The target is a MalT-like TPR region domain-containing protein from Sorangium.

Target sequence: MDIAQAAVVSEDYQRATEAAERLLSDAEDHVDTFQYGNAIHCAHIVLGKVALARNERASAAEHLRAASDVRGSPQLDSFGPDFELASQLLSIGQRDAVIDYIDGCKKFWKRSASLLETWALAIGRGETPDFSKRWTSESNSPSQSS

Starting minibinder: SLKARLQYIKDRLMGTKPARERRGPLPPPTKEELEIFLDYLEKLKEHFKKRPKYSTPEENELIDEYIKAIKKRL

Co-folded model of the target and the binder:
């Protein structure tokens, strides 16, 4: 996970793609680990960010959707999924993909289900929620590496 | 990583900023943040109970210690 995310930050998209694909492949061998759902999620987030950097909008949207099609994990269920890619895709008008993503995240991020619903309704009205406000109380948890 | 996530929770509970950080102490976690940390740690504990090969005794002891500390503050 860390190598793929670092490669995106460094704009080394070939390395980011290879690392994310290895992450997907390795996850298949460890379906019982606590990280399985998070590994699939993070791999698709990285691949979506790479696709978006290459102006491959449809591919980025499909990776965003795939990132929510996971069973969850302790990290995803408590701290929540990534919304950086979702924010980027929303900013270029990919509203349906972001709504689908939010609906998929409701399956595992249940503690924030009302926040997710609020965001989806706002997007449906043509608004742009501030995804950095993930808690009712305040703190923007550092993106502990999703 | 598990190690990084546990270190993050420890730093938040202790009010410790990273050694290189020059700003004042971090604010204490809110009640909502403590509930999120607790939820995460309890989910980990349950997962490792079912699949003991995925955690070390040292990690299990840290998880238990942090759960206990959080419950005292809630």
């Amino acid at each position: 996970m860390d190598i793929a995310q670092a490669a995106v930050v460094s704009e080394d998209y070939q390395r980011a793609t290879e690392a994310a694909e290895r992450l997907l492949s390795d996850a298949e061998d460890h379906v019982d680990t606590f990280q399985y759902g998070n590994a699939i999620h993070c791999a698709h987030i990285v691949l979506g960010k790479v696709a978006l950097a290459r102006n491959e909008r449809a591919s980025a949207a499909e990776h965003l959707r795939a990132a929510s099609d996971v069973r969850g994990s302790p990290q995803l269920d408590s701290f929540g999924p990534d919304f950086e890619l979702a924010s980027q895709l929303l900013s270029i008008g990919q509203r349906d993909a972001v709504i689908d993503y939010i609906d998929g995240c409701k399956k595992f991020w249940k503690r924030s289900a009302s926040l997710l619903e609020t965001w989806a309704l706002a997007i449906g009205r043509g608004e742009t929620p501030d995804f950095s406000k993930r808690w009712t109380s305040e703190s923007n948890s550092p993106s502990q590496s999703s | 990583s598990l190690k990084a996530r546990l270190q993050y929770i420890k730093d938040r509970l202790m009010g410790t900023k990273p050694a290189r950080e020059r700003r004042g102490p971090l604010p204490p976690p809110t009640k909502e943040e403590l509930e999120i940390f607790l939820d995460y740690l309890e989910k980990l504990k349950e997962h490792f109970k079912k699949r003991p090969k995925y955690s070390t005794p040292e990690e299990n002891e840290l998880i238990d210690e942090y759960i206990k500390a959080i419950k005292k503050r809630l």

Nothing here has been measured: the structures and all changes in binding are a model's predictions.

## Step 1

R5→K and Y8→F both fall in the binder's first helix, where R5 rests against target Q75 and F79, and Y8 against target P142. The predicted effect is neutral, so the starting design remains the incumbent. K5 keeps F79 but lets go of Q75, while F8 shifts to target Q144. Both edits preserve much of the original chemistry, which may be why they are tolerated.

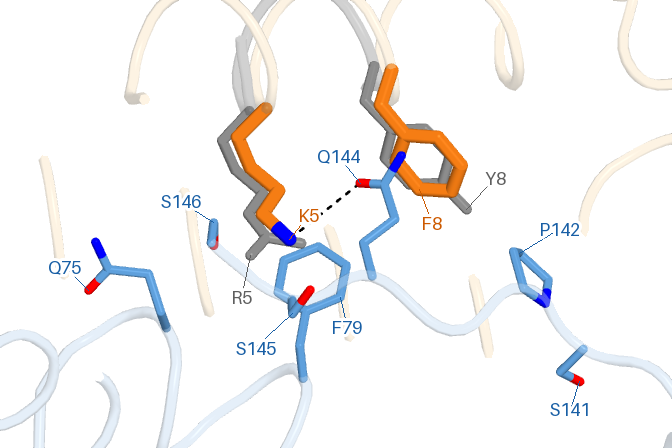
R5→K and Y8→F near target Q75, F79, P142 and Q144, with old side chains in gray, new ones in orange and target residues in blue. Only one of the repeated predictions is pictured each time, with dashes for its possible hydrogen bonds; the description keeps to bonds found in a majority of the models.

## Step 2

R5→W is paired with I36→W. R5 touches target Q75 and F79, and I36, in the third helix, sits among target S78, F79, R111 and W135. The design is predicted to bind much worse and is dropped. W5 extends its reach to target W135, S141 and P142, but W36 loses S78, and binder E32 comes away from W135. Two bulky rings may crowd this patch despite the added contacts.

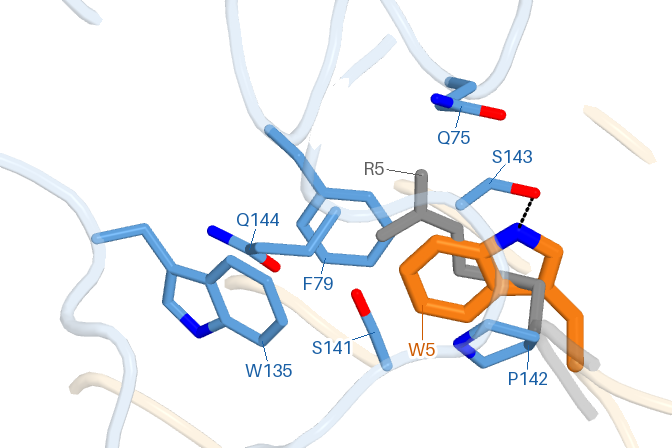
R5→W with target Q75, F79, W135, S141 and P142.

## Step 3

A4→I changes a first-helix residue with no lasting target contact, and R5→K again replaces the arginine on target Q75 and F79. Predicted binding is essentially unchanged, and the incumbent stays. I4 remains off the target, and K5 touches both of the arginine's partners. Hydrogen bonds from binder D39 and the Y40 backbone to target S78 disappear, suggesting that they are not essential.

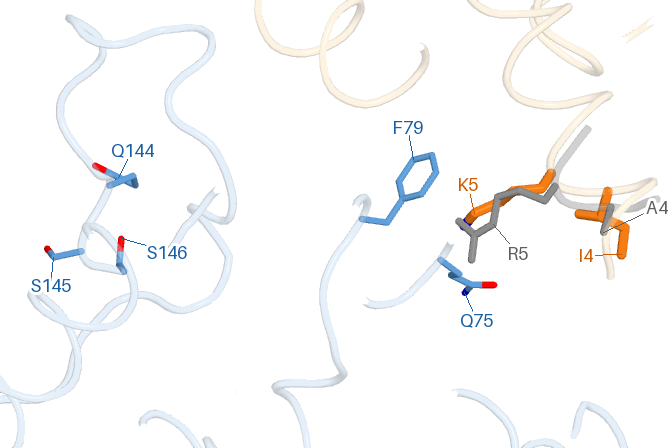
R5→K and A4→I near target Q75 and F79.

## Step 4

I36→Q and L44→Y alter the third helix. I36 contacts target S78, F79, R111 and W135, while L44 lies against target F34 and P74. The predicted effect is strongly negative, and neither edit is kept. The model cannot place this binder reliably, so there are no new contacts to read. A polar amide beside aromatic rings or excess bulk at position 44 could be responsible.

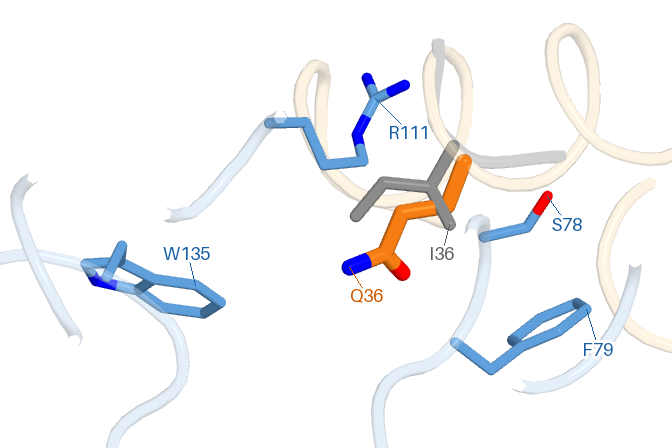
I36→Q with target S78, F79, R111 and W135.

## Step 5

I36→K puts a charge where isoleucine meets target S78, F79, R111 and W135. With it, R51→H replaces a binder loop residue that forms a salt bridge with target D32. The pair is predicted to be very harmful and is discarded. Again no dependable binding arrangement emerges. Lysine plausibly suits neither the greasy rings nor the positive R111, although the arginine's removal may contribute.

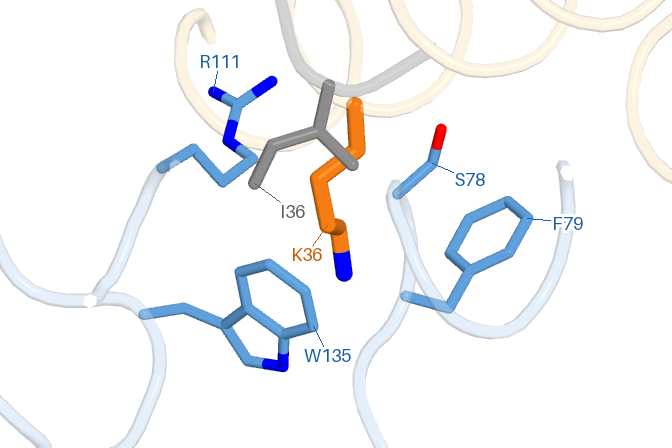
I36→K with target S78, F79, R111 and W135.

## Step 6

A4→E adds an acid at a position off the target, and L44→H replaces the leucine touching target F34 and P74. This variant is predicted to bind far worse, leaving the incumbent in place. The binder settles in a different pose, where neither new residue holds the target. A polar ring may be a poor substitute for leucine on that nonpolar surface, but the edits are not separated.

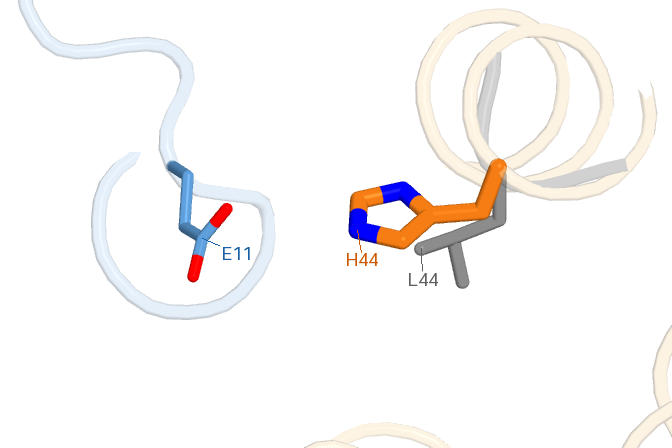
L44→H, with the earlier binder superposed on the new pose and target E11 drawn.

## Step 7

P18→E changes a second-helix residue that makes no regular target contact, while L44→I swaps the leucine on target F34 and P74 for its isomer. The design is predicted to bind better and becomes the incumbent, with both edits carried forward. I44 has the same partners and E18 stays off the target, so the contacts do not explain the gain. Isoleucine may fit more snugly, or removing proline may steady the helix.

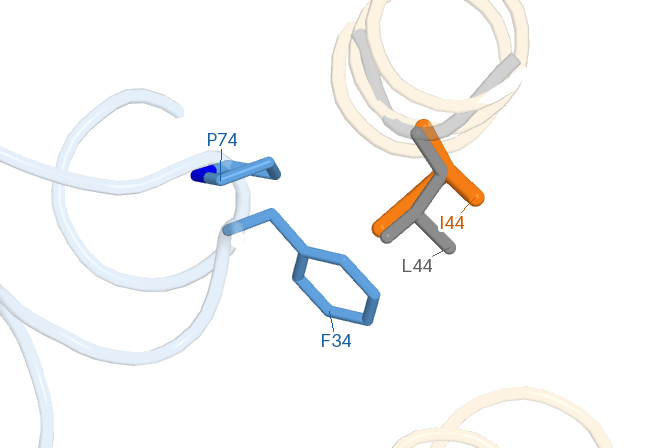
L44→I with target F34 and P74.

## Step 8

I36→T makes the residue among target S78, F79, R111 and W135 smaller and more polar. Y40→F removes the hydroxyl from a third-helix ring lying on target P74, Q75 and F79. The predicted effect is negative, and the incumbent stands. F40 retains the tyrosine's contacts, including its backbone hydrogen bond to S78. T36 gains a hydrogen bond to R111 but loses W135, so reduced nonpolar packing there is the likelier cause.

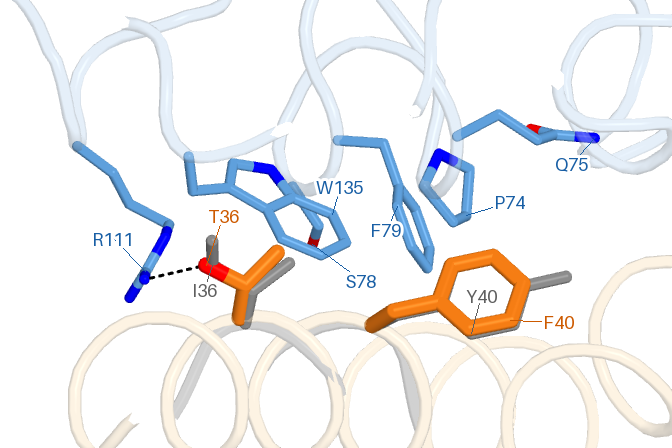
Y40→F and I36→T with target P74, Q75, S78, F79, R111 and W135.

## Step 9

S1→N changes the binder's first residue, which only grazes target S146. R12→Q removes a first-helix charge that has no persistent target partner. Together they are predicted to be very harmful, and both are dropped. N1 brushes target M1 and D2, Q12 stays clear, and binder E32 picks up target T136. These small shifts do not account for so large a loss.

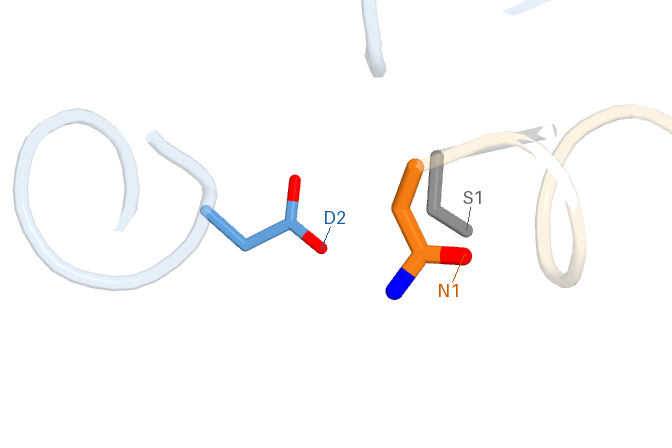
S1→N with target D2.

## Step 10

E32→R reverses the charge of a third-helix residue resting on target W135. R51→F replaces a loop arginine that, in the incumbent, makes only slight contact with target D32. The edits are predicted to be harmless but bring no gain, so they are not adopted. Binder R32 still lies on W135, though close to the like charge of target R111, and F51 settles against D32. Binder I36 loses R111, while the binder's H47 gains a hydrogen bond to the D32 backbone, so losses and gains may cancel.

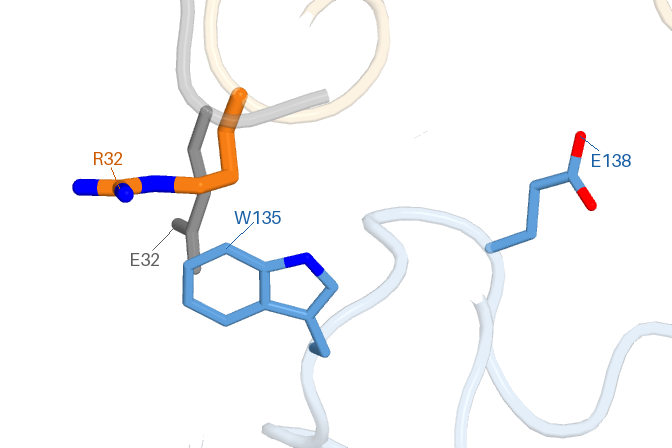
E32→R with target W135 and E138.

## Step 11

R5→M and R51→T remove two positive charges. In the incumbent, R5 leans on target F79 and R51 skims target D32. The predicted effect is positive, and the variant becomes the incumbent with both edits. M5 spans target Q75, F79 and P142, while T51 remains at the fringe of D32. A flexible, uncharged chain probably suits the phenylalanine and proline surfaces, though methionine's share of the gain is not isolated.

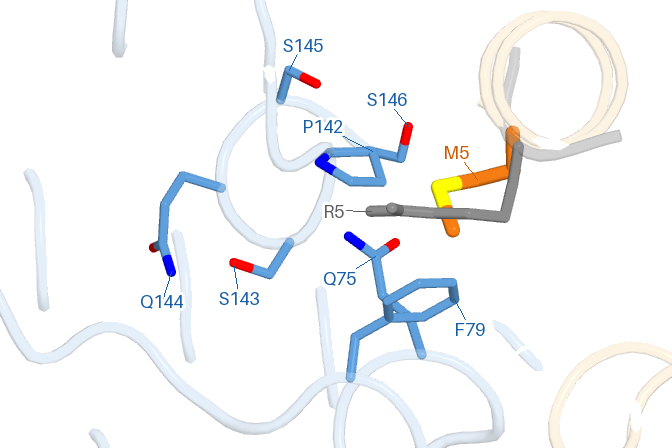
R5→M with target Q75, F79 and P142.

## Step 12

L2→Y enlarges the first-helix residue touching target F34, and N60→E changes a fourth-helix position without steady target contact. The result is predicted to bind worse, so the incumbent is retained. Y2 still meets F34, E60 remains off the target, and binder I9 now reaches target F79. The contacts offer no clear reason for the decline.

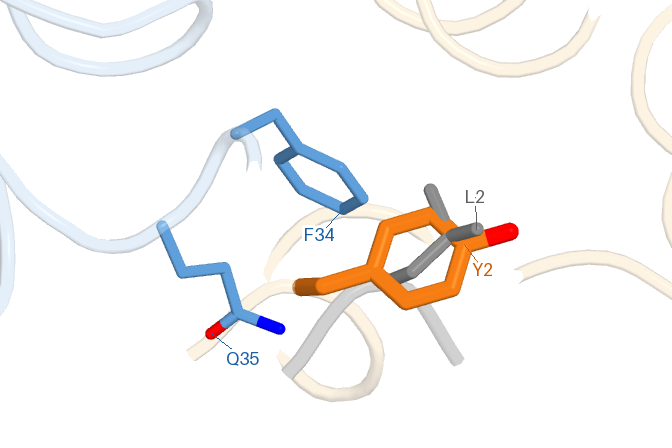
L2→Y with target F34 and Q35.

## Step 13

E33→D shortens a third-helix residue that lies on target W135. I36→P replaces the isoleucine contacting target S78, F79, R111 and W135. These edits are predicted to be harmful and are set aside. D33 no longer reaches the target, P36 keeps only F79, and binder E32 also loses W135. The grip on this tryptophan has slipped, probably through shorter side chains, distortion of the helix by proline, or both.

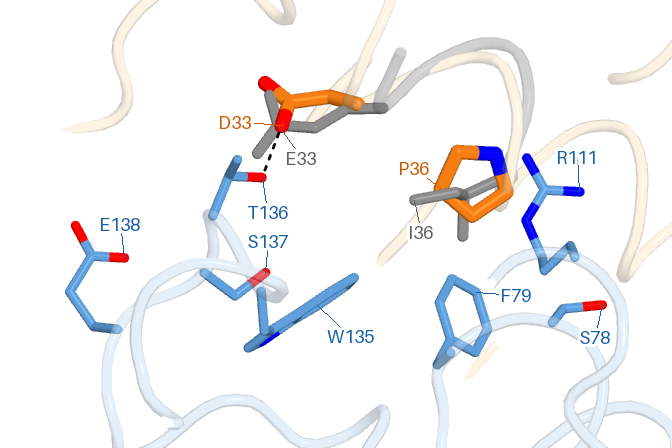
I36→P and E33→D with target S78, F79, R111 and W135.

## Step 14

S1→F changes a residue whose backbone now hydrogen-bonds to target S146. Y40→G removes the ring that covers target P74, Q75 and F79. The design is predicted to bind much worse and is not kept. Its position on the target is too uncertain to describe. Glycine would leave a central gap and loosen the helix, a likely explanation, although the large group at position 1 cannot be cleared.

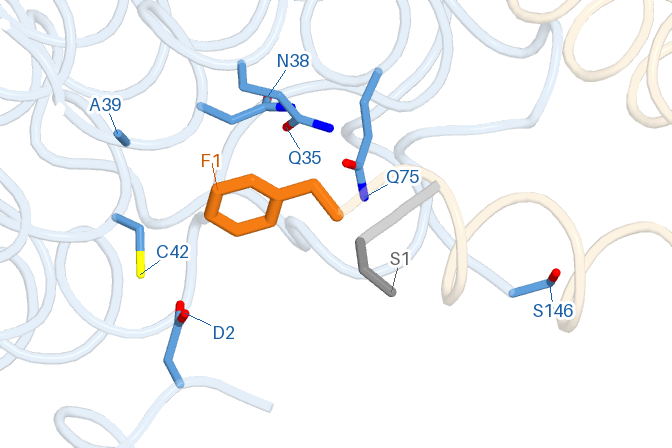
S1→F with target D2, Q35, N38, Q75 and S146.

## Step 15

I36→V and I44→T shrink two third-helix residues, the first among target S78, F79, R111 and W135, the second on target F34 and P74. The predicted effect is negligible, and the incumbent holds. V36 gives up R111 and T44 gives up P74, and the hydrogen bonds from binder D39 and Y40 to S78 are lost. Both branched side chains still reach their aromatic partners, which may be what matters most.

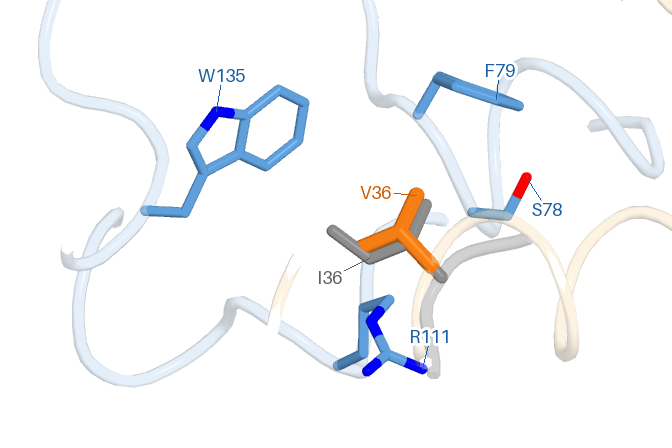
I36→V with target S78, F79, R111 and W135.

## Step 16

R12→Q again changes the arginine without a steady target partner, this time alongside K43→Y in the third helix, where lysine lies against target P74 and D77. The predicted effect is sharply negative, and the incumbent is unchanged. Y43 keeps those partners and adds target S73, Q12 grazes target S139 and N140, and binder E35 forms a salt bridge with target R111. However, binder L2 loses F34, M5 loses Q75, and D39 loses its hydrogen bond to S78. The ring may shift the binder, but R12→Q also featured in the large drop at step 9, so R12 may have an indirect role.

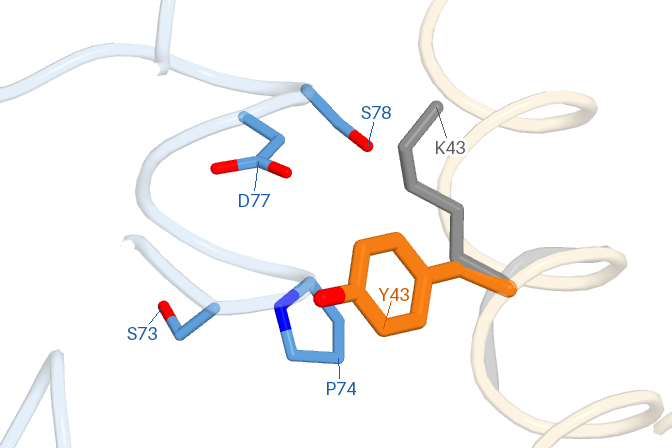
K43→Y with target S73, P74, D77 and S78.

## The resulting design

The best design is the incumbent from step 11, carrying R5→M, P18→E, L44→I and R51→T. It is predicted to bind far better than the start, and its interface is modelled with confidence.

Final sequence: SLKAMLQYIKDRLMGTKEARERRGPLPPPTKEELEIFLDYLEKIKEHFKKTPKYSTPEENELIDEYIKAIKKRL

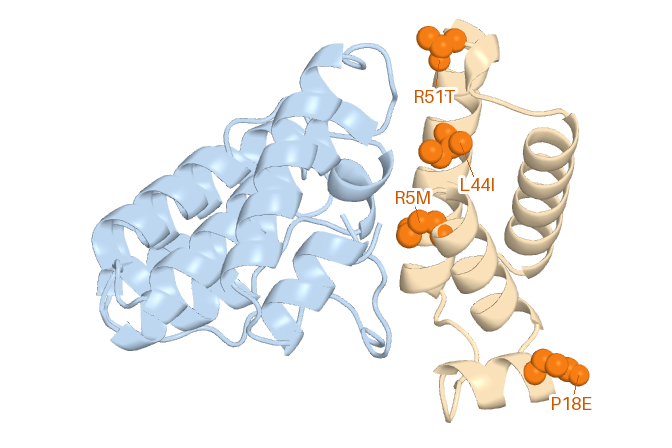
The final complex, with the target in pale blue, the binder in pale orange and the side chains that differ from the start as orange spheres.

## What the target wants

The predictions favor a helix that lays nonpolar side chains along target F34, P74, F79 and W135. Binder position 36 does best with a compact, branched hydrocarbon, isoleucine or valine, reaching both F79 and W135. Position 40 appears to need its ring over P74, Q75 and F79. Position 44 favors isoleucine against F34, with threonine tolerated. Binder L2, H47 and F48 also surround F34, F37 meets F79, and methionine at position 5 links F79 to P142.

Polar residues line the edges. Binder D39 pairs with target R111, K43 lies beside target D77, K53 and Y54 engage target D32, and E32 and E33 rest on target W135. Binder positions 32 and 51 seem permissive, and the hydrogen bonds to target S78 can be lost at little predicted cost.

Because every edit came with a partner, the cautions are inferences. The predictions argue against polar, charged or bulky residues or proline at 36, rings at 43 or 44, and glycine at 40. They also favor leaving binder S1, L2 and R12 alone, although the contacts do not show why.